Binder variants against a Peptidase C51 domain-containing protein

The target is a Peptidase C51 domain-containing protein from Gammaproteobacteria.

Target sequence: MIYDVPSVDHSMIHPPSQQVVIPYREMPKPPSVAGIDVDKFSQKLAKRASYRSSSQCAKFVRIALQSAGAKIVQHPVAASDWGGTLKQIGYQQITPDFNNPQPGDIYIIHRTKKHRYGHIAGFTGSQWVSDYKQRSYDVYKDPNVTYSYYRLAPQYPQA

Starting minibinder, the first template: MSELQRLQNRLRAMLDSVDAMEEILEENGLGSGEAKAIYKRLMKISAFIMEEMQKNQEAIKKQ

All structures and binding outcomes here are computer predictions, and none has been measured in the laboratory.

1. What does A47→F, in the binder's second helix, do? Result: predicted binding is improved, and this variant becomes the template. Alanine only grazes target Q56, whereas phenylalanine lies against target V77 and Y117, and binder M53 also comes to rest on target H75. The larger ring probably covers nonpolar surface that a methyl group cannot reach.

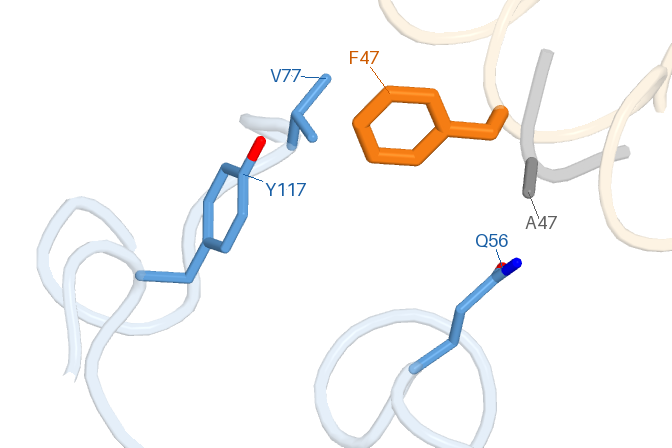
A47→F with target Q56, V77 and Y117; close-ups show the old side chain in gray, the new one in orange and target residues in blue. These views use one predicted model apiece and draw its polar contacts as dashes; the description keeps to bonds found in a majority of the models.

2. How do D19→V and E23→K, both in the first helix, fare together? Result: predicted binding is greatly reduced. In the template, D19 forms a salt bridge with target R62 and touches target I63, while E23 pairs with target K44. The variant has no reliable modelled position on the target. Removing two acids and adding a lysine opposite a basic surface is a likely cause, though the two changes cannot be judged separately.

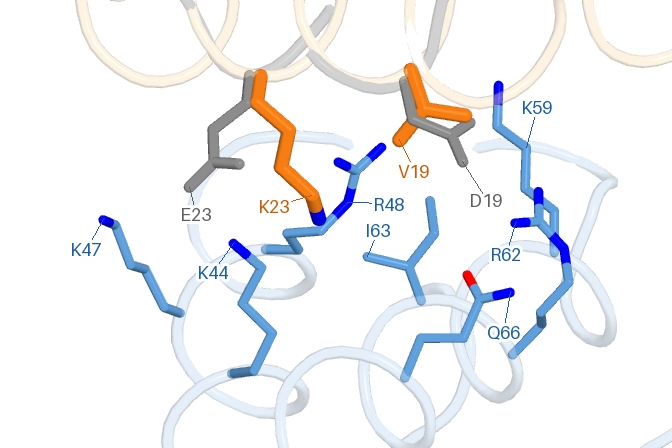
D19→V and E23→K overlaid on the template's pose, with target K44, K47, R48, K59, R62, I63 and Q66.

3. What follows from Y39→Q in the second helix? Result: the variant underperforms badly in silico. The tyrosine only brushes target R48 and F60, yet with glutamine the binder cannot be placed with confidence. Such light contacts do not explain so large a loss; the ring may help support the binder's own fold.

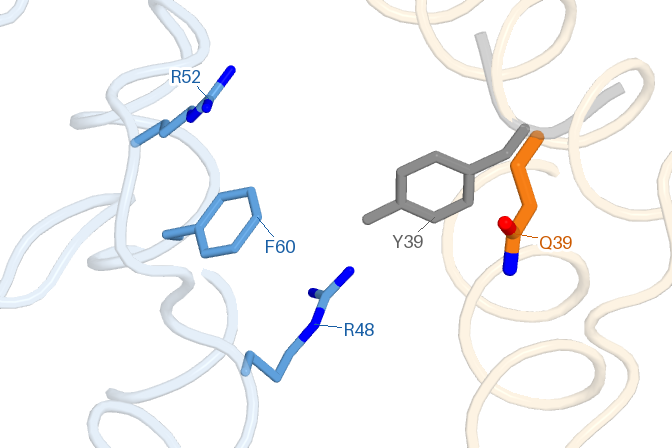
Y39→Q with target R48, R52 and F60.

4. What about S46→A, also in the second helix? Result: predicted binding is sharply reduced. The serine hydroxyl makes a hydrogen bond to target K59, and the alanine variant yields no dependable complex. Since alanine lacks only that hydroxyl, the bond appears to matter.

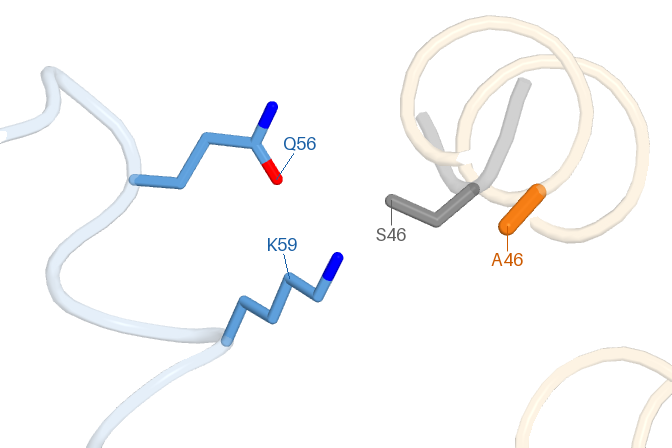
S46→A overlaid on the template's pose, with target Q56 and K59.

5. How does the binder respond to L15→P in the first helix? Result: it underperforms the template in silico by a wide margin. Leucine rests against target R62, while the proline variant's placement is uncertain. Proline has no backbone NH for helical hydrogen bonding, so it may distort the helix as well as remove the leucine's contact.

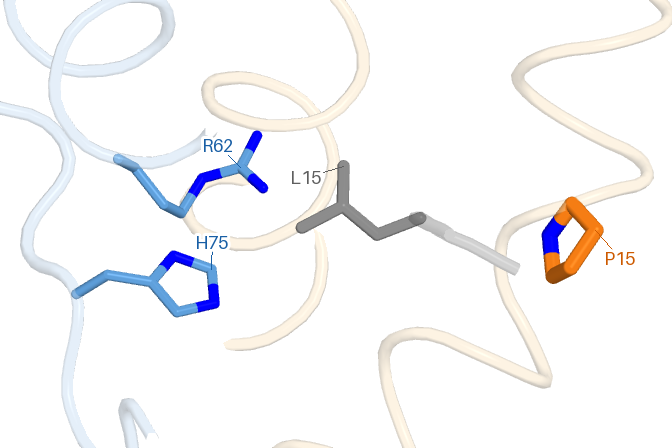
L15→P overlaid on the template's pose, with target R62 and H75.

6. What is the effect of S46→H? Result: predicted binding is strongly reduced. No trustworthy pose shows whether histidine can replace the hydrogen bond from serine to target K59. Its ring can form such bonds but is much bulkier. Taken with S46→A, this suggests that the position needs a side chain both small and polar.

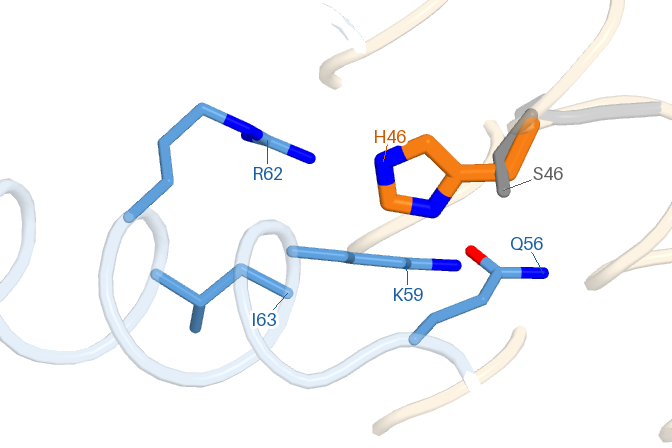
S46→H overlaid on the template's pose, with target Q56, K59, R62 and I63.

7. What happens with one change in each helix, D19→W and Q54→P? Result: the variant underperforms in silico. In the template, D19 meets target R62 and I63, and Q54 hydrogen-bonds to the backbone of target V77. The new contacts are unresolved, but tryptophan cannot form a salt bridge, and proline cannot donate that hydrogen bond. Either change could account for the loss.

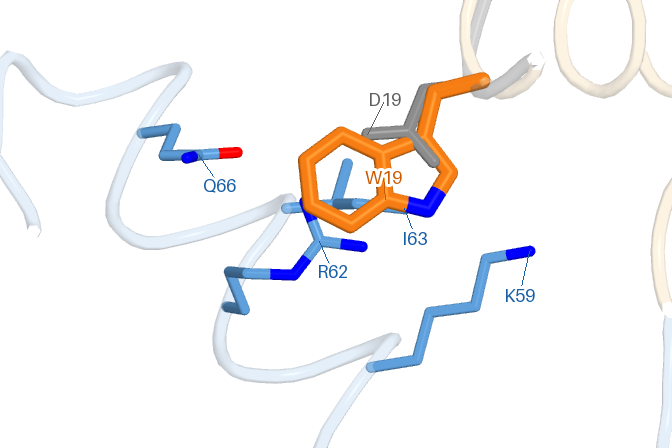
D19→W overlaid on the template's pose, with target K59, R62, I63 and Q66.

8. How do Y39→A and M53→R, both in the second helix, compare with the template? Result: predicted binding is much reduced. The changes remove a ring that skims target R48 and F60 and a methionine that lies on target H75, and no convincing complex emerges. Losing the ring may matter, as in variant 3, but an added positive charge could also suit this basic site poorly.

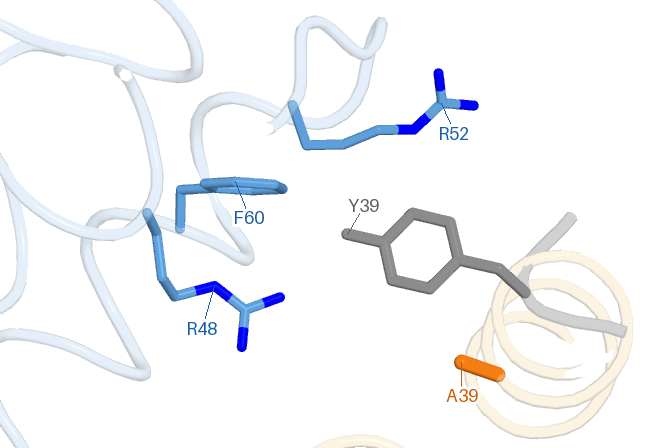
Y39→A overlaid on the template's pose, with target R48, R52 and F60.

9. What does D19→Y do alone? Result: this variant underperforms heavily in silico. Aspartate offers a compact negative charge to target R62, beside target I63. Tyrosine is large and neutral, and the variant's pose is left in doubt. Lost charge pairing, crowding or both may be responsible. The contacts do not explain why variant 7, with a still larger ring here, loses less.

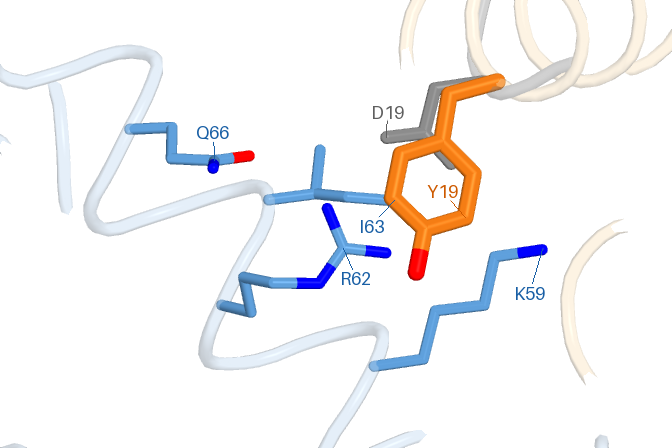
D19→Y overlaid on the template's pose, with target K59, R62, I63 and Q66.

10. What comes of combining Y39→Q with F47→W? Result: predicted binding is greatly reduced. The template's Y39 lightly touches target R48 and F60, and its F47 sits against target V77 and Y117; neither replacement can be located reliably. Because Y39→Q causes a large loss by itself, the variant says little about tryptophan beyond its failure to compensate.

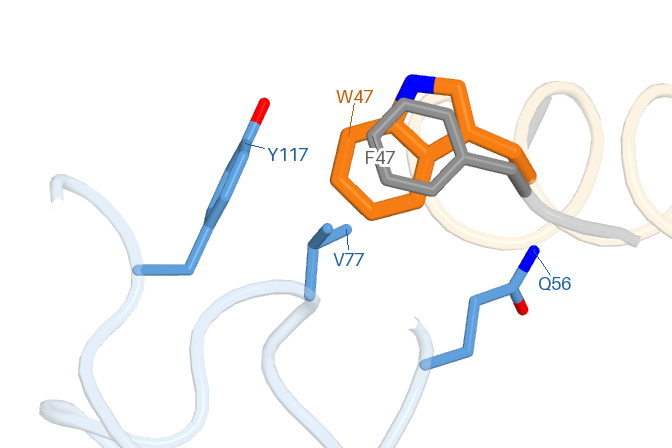
F47→W overlaid on the template's pose, with target Q56, V77 and Y117.

11. Where do Y39→W and Q57→R, both in the second helix, leave the design? Result: predicted binding is reduced. Tryptophan settles against target F60, which tyrosine only brushes, and binder D19 gains a salt bridge to target K59. Q57 has a faint contact with target Q74, while arginine finds no lasting partner. The added contacts do not explain the decline, and neither change can be singled out.

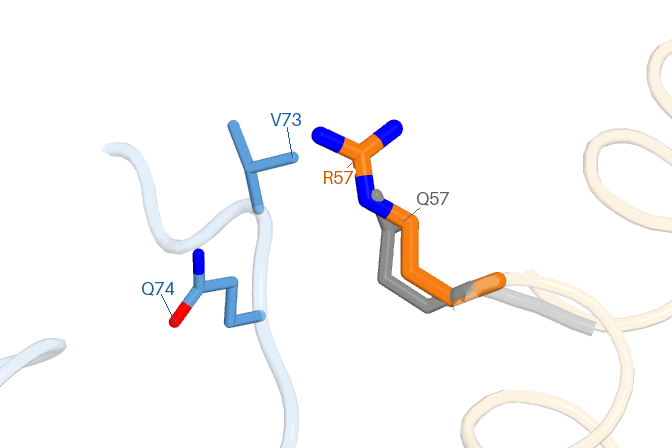
Q57→R with target V73 and Q74.

12. What do R12→Q and L15→Y do together in the first helix? Result: the variant outperforms the template in silico and takes its place. R12 hardly reaches target V73, but glutamine hydrogen-bonds to the backbone of target V73 and H75 and lies against H75. At binder position 15, leucine's contact with target R62 gives way to tyrosine's with target H75. The binder shifts, adding hydrogen bonds from N9 to target Q74 and from D16 to target H75, plus a salt bridge from D19 to target K59. It gives up F47's packing and Q54's hydrogen bond with target V77, and M53's contact with target H75. A closer fit of the first helix plausibly outweighs these losses, with the credit going to the pair.

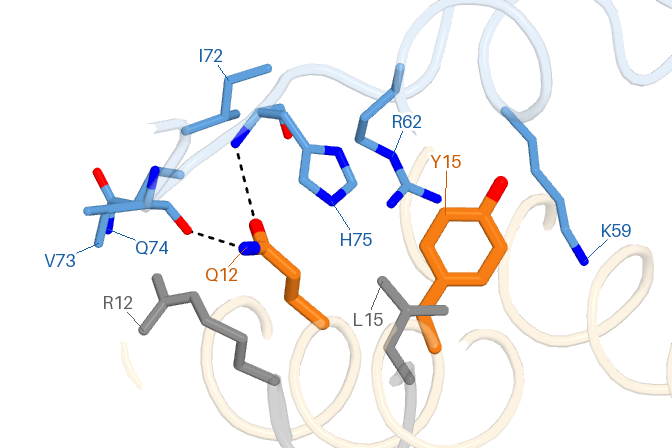
R12→Q and L15→Y with target K59, R62, I72, V73, Q74 and H75.

13. How does this template take D19→E with F47→L? Result: predicted binding is steeply reduced. Glutamate keeps the salt bridge to target R62 and the contact with target I63, but merely rests on target K59, with which aspartate pairs. Phenylalanine now lies against target Q56, whereas leucine only skims target S55 and Q56. Binder Y15 gains a hydrogen bond to target Q56, but binder Q12 and D16 lose theirs to target H75, and binder E26 loses its bridge to target K44. The longer acid and smaller hydrophobic group may together unsettle the fit.

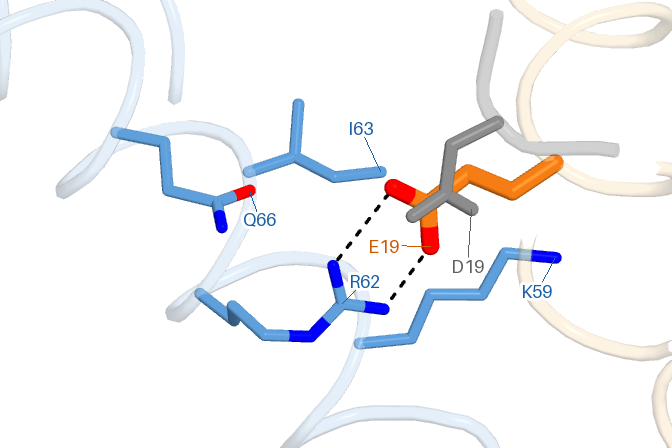
D19→E with target K59, R62, I63 and Q66.

14. What about M50→E in the second helix? Result: the variant underperforms severely in silico. Methionine contacts target Y3 in this template, and the glutamate variant has no well-defined pose. A likely reason is the cost of putting a charge where a nonpolar side chain nestles, even on a target that pairs with acids elsewhere.

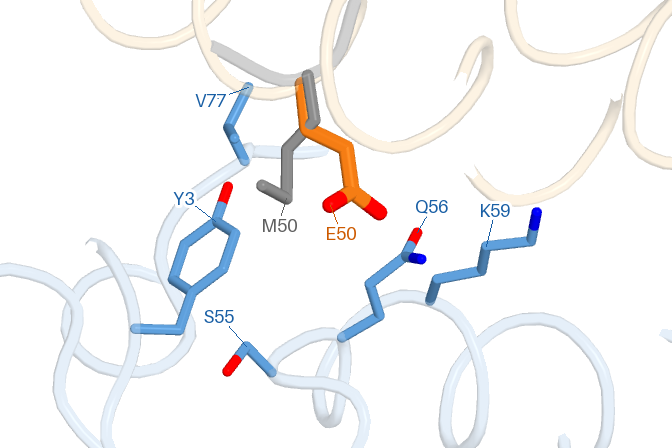
M50→E overlaid on the template's pose, with target Y3, S55, Q56, K59 and V77.

15. What is the effect of E26→L in the first helix? Result: predicted binding is improved, and the change joins the template. Glutamate forms salt bridges with target K44 and R48 and also lies along R48. Leucine keeps only the packing, while binder E23 picks up a bridge to target R48 and binder K61 is no longer close to the like charge of target R111. Leucine may suit the nonpolar stem of target R48 as long as neighbouring acids satisfy its charge.

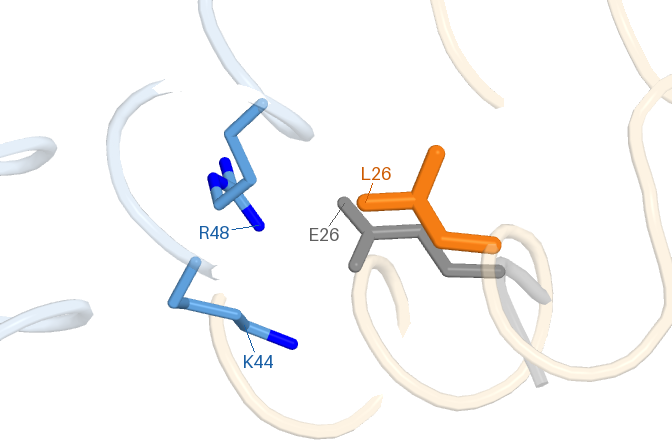
E26→L with target K44 and R48.

16. How does Y15→L, which restores the starting residue, fare? Result: it underperforms the template by far in silico. Tyrosine lies against target K59 and H75, while leucine makes only glancing contact with target R62 and H75. Binder Q12 loses its hydrogen bond to the backbone of target V73, binder S46 loses one to target Q56, and binder M50 trades target Y117 for K59. This single change shows that tyrosine matters in this template, perhaps by keeping both helices seated.

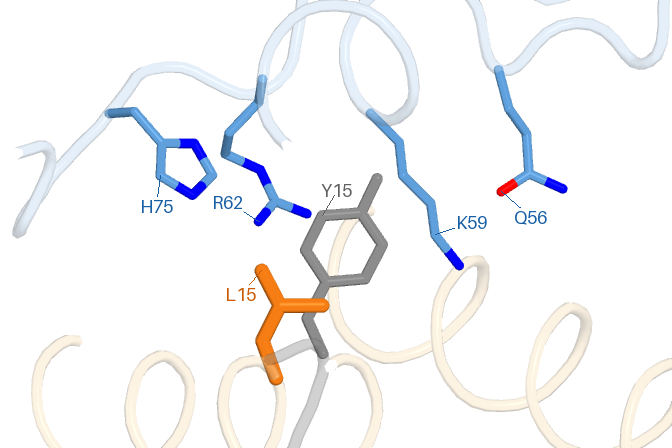
Y15→L with target Q56, K59, R62 and H75.

17. What does D19→E do by itself? Result: predicted binding is reduced. Glutamate again keeps the contacts with target R62 and I63, but touches target K59 without a salt bridge. Binder F47 gains a contact with target S55, while binder Q12 and Y15 lose their packing against target H75, and Q12 loses its bond to the backbone of target V73. The charge is the same, so the extra methylene probably nudges the helix out of position.

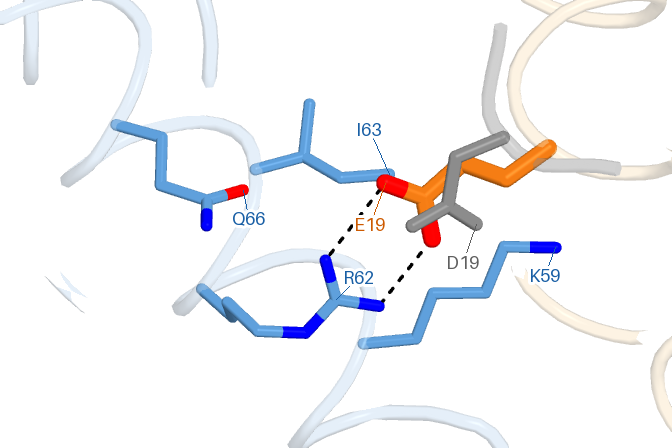
D19→E with target K59, R62, I63 and Q66.

18. What happens when D19→E comes with E22→Y, one turn along the helix? Result: predicted binding is greatly reduced. In the template, D19 bridges to target K59 and R62, and E22 to target R48 and K59; the variant cannot be positioned reliably. The loss exceeds that from D19→E alone, suggesting that E22→Y adds to it, possibly by leaving target K59 without an acidic partner.

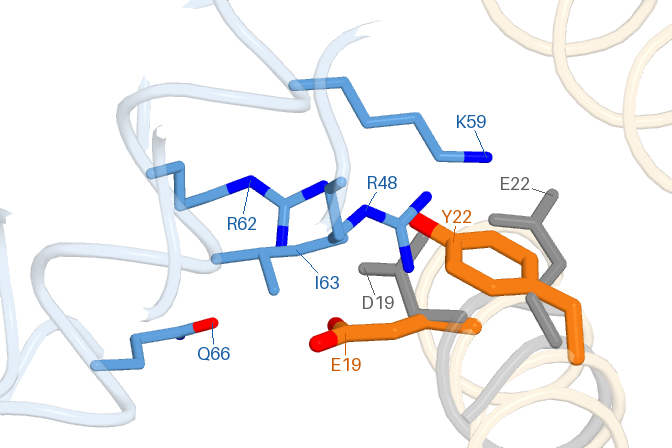
D19→E and E22→Y overlaid on the template's pose, with target R48, K59, R62, I63 and Q66.

The best design overall is variant 15, which carries R12→Q, L15→Y, E26→L and A47→F. It far outperforms the starting design in silico, and its interface is predicted with confidence.

Its sequence: MSELQRLQNRLQAMYDSVDAMEEILLENGLGSGEAKAIYKRLMKISFFIMEEMQKNQEAIKKQ

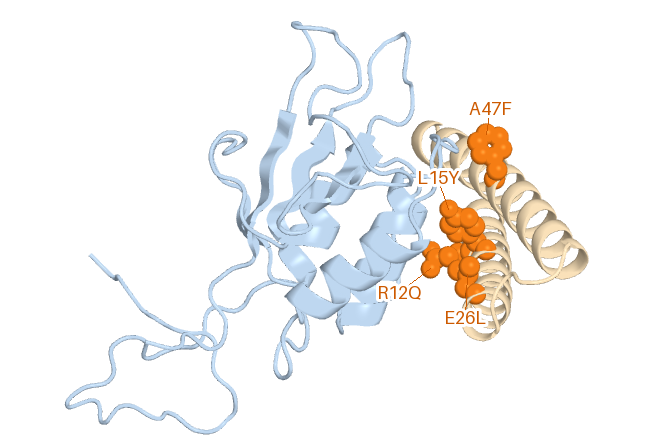
The whole final complex, with the target in pale blue, the binder in pale orange and the side chains that differ from the start as orange spheres.

The predictions favor a first helix that presents acids, D16, D19, E22 and E23, to the target's basic K44, R48, K59 and R62. Binder position 19 does best as the short aspartate, while position 26 does better as leucine against target R48. Earlier in that helix, they favor the pairing of a neutral amide, Q12, with an aromatic ring, Y15, which together with binder N9 engage target V73 to H75.

On the binder's second helix, the predictions favor the small hydroxyl of S46 for target Q56 and K59, phenylalanine at 47 against target Q56, and nonpolar M50 against target Y117. They also favor keeping binder Y39 despite its sparse contacts. They disfavor proline within the helices, a longer or uncharged side chain at 19, leucine at 15 alongside Q12, added bulk or a missing hydroxyl at 46, and an acid at 50.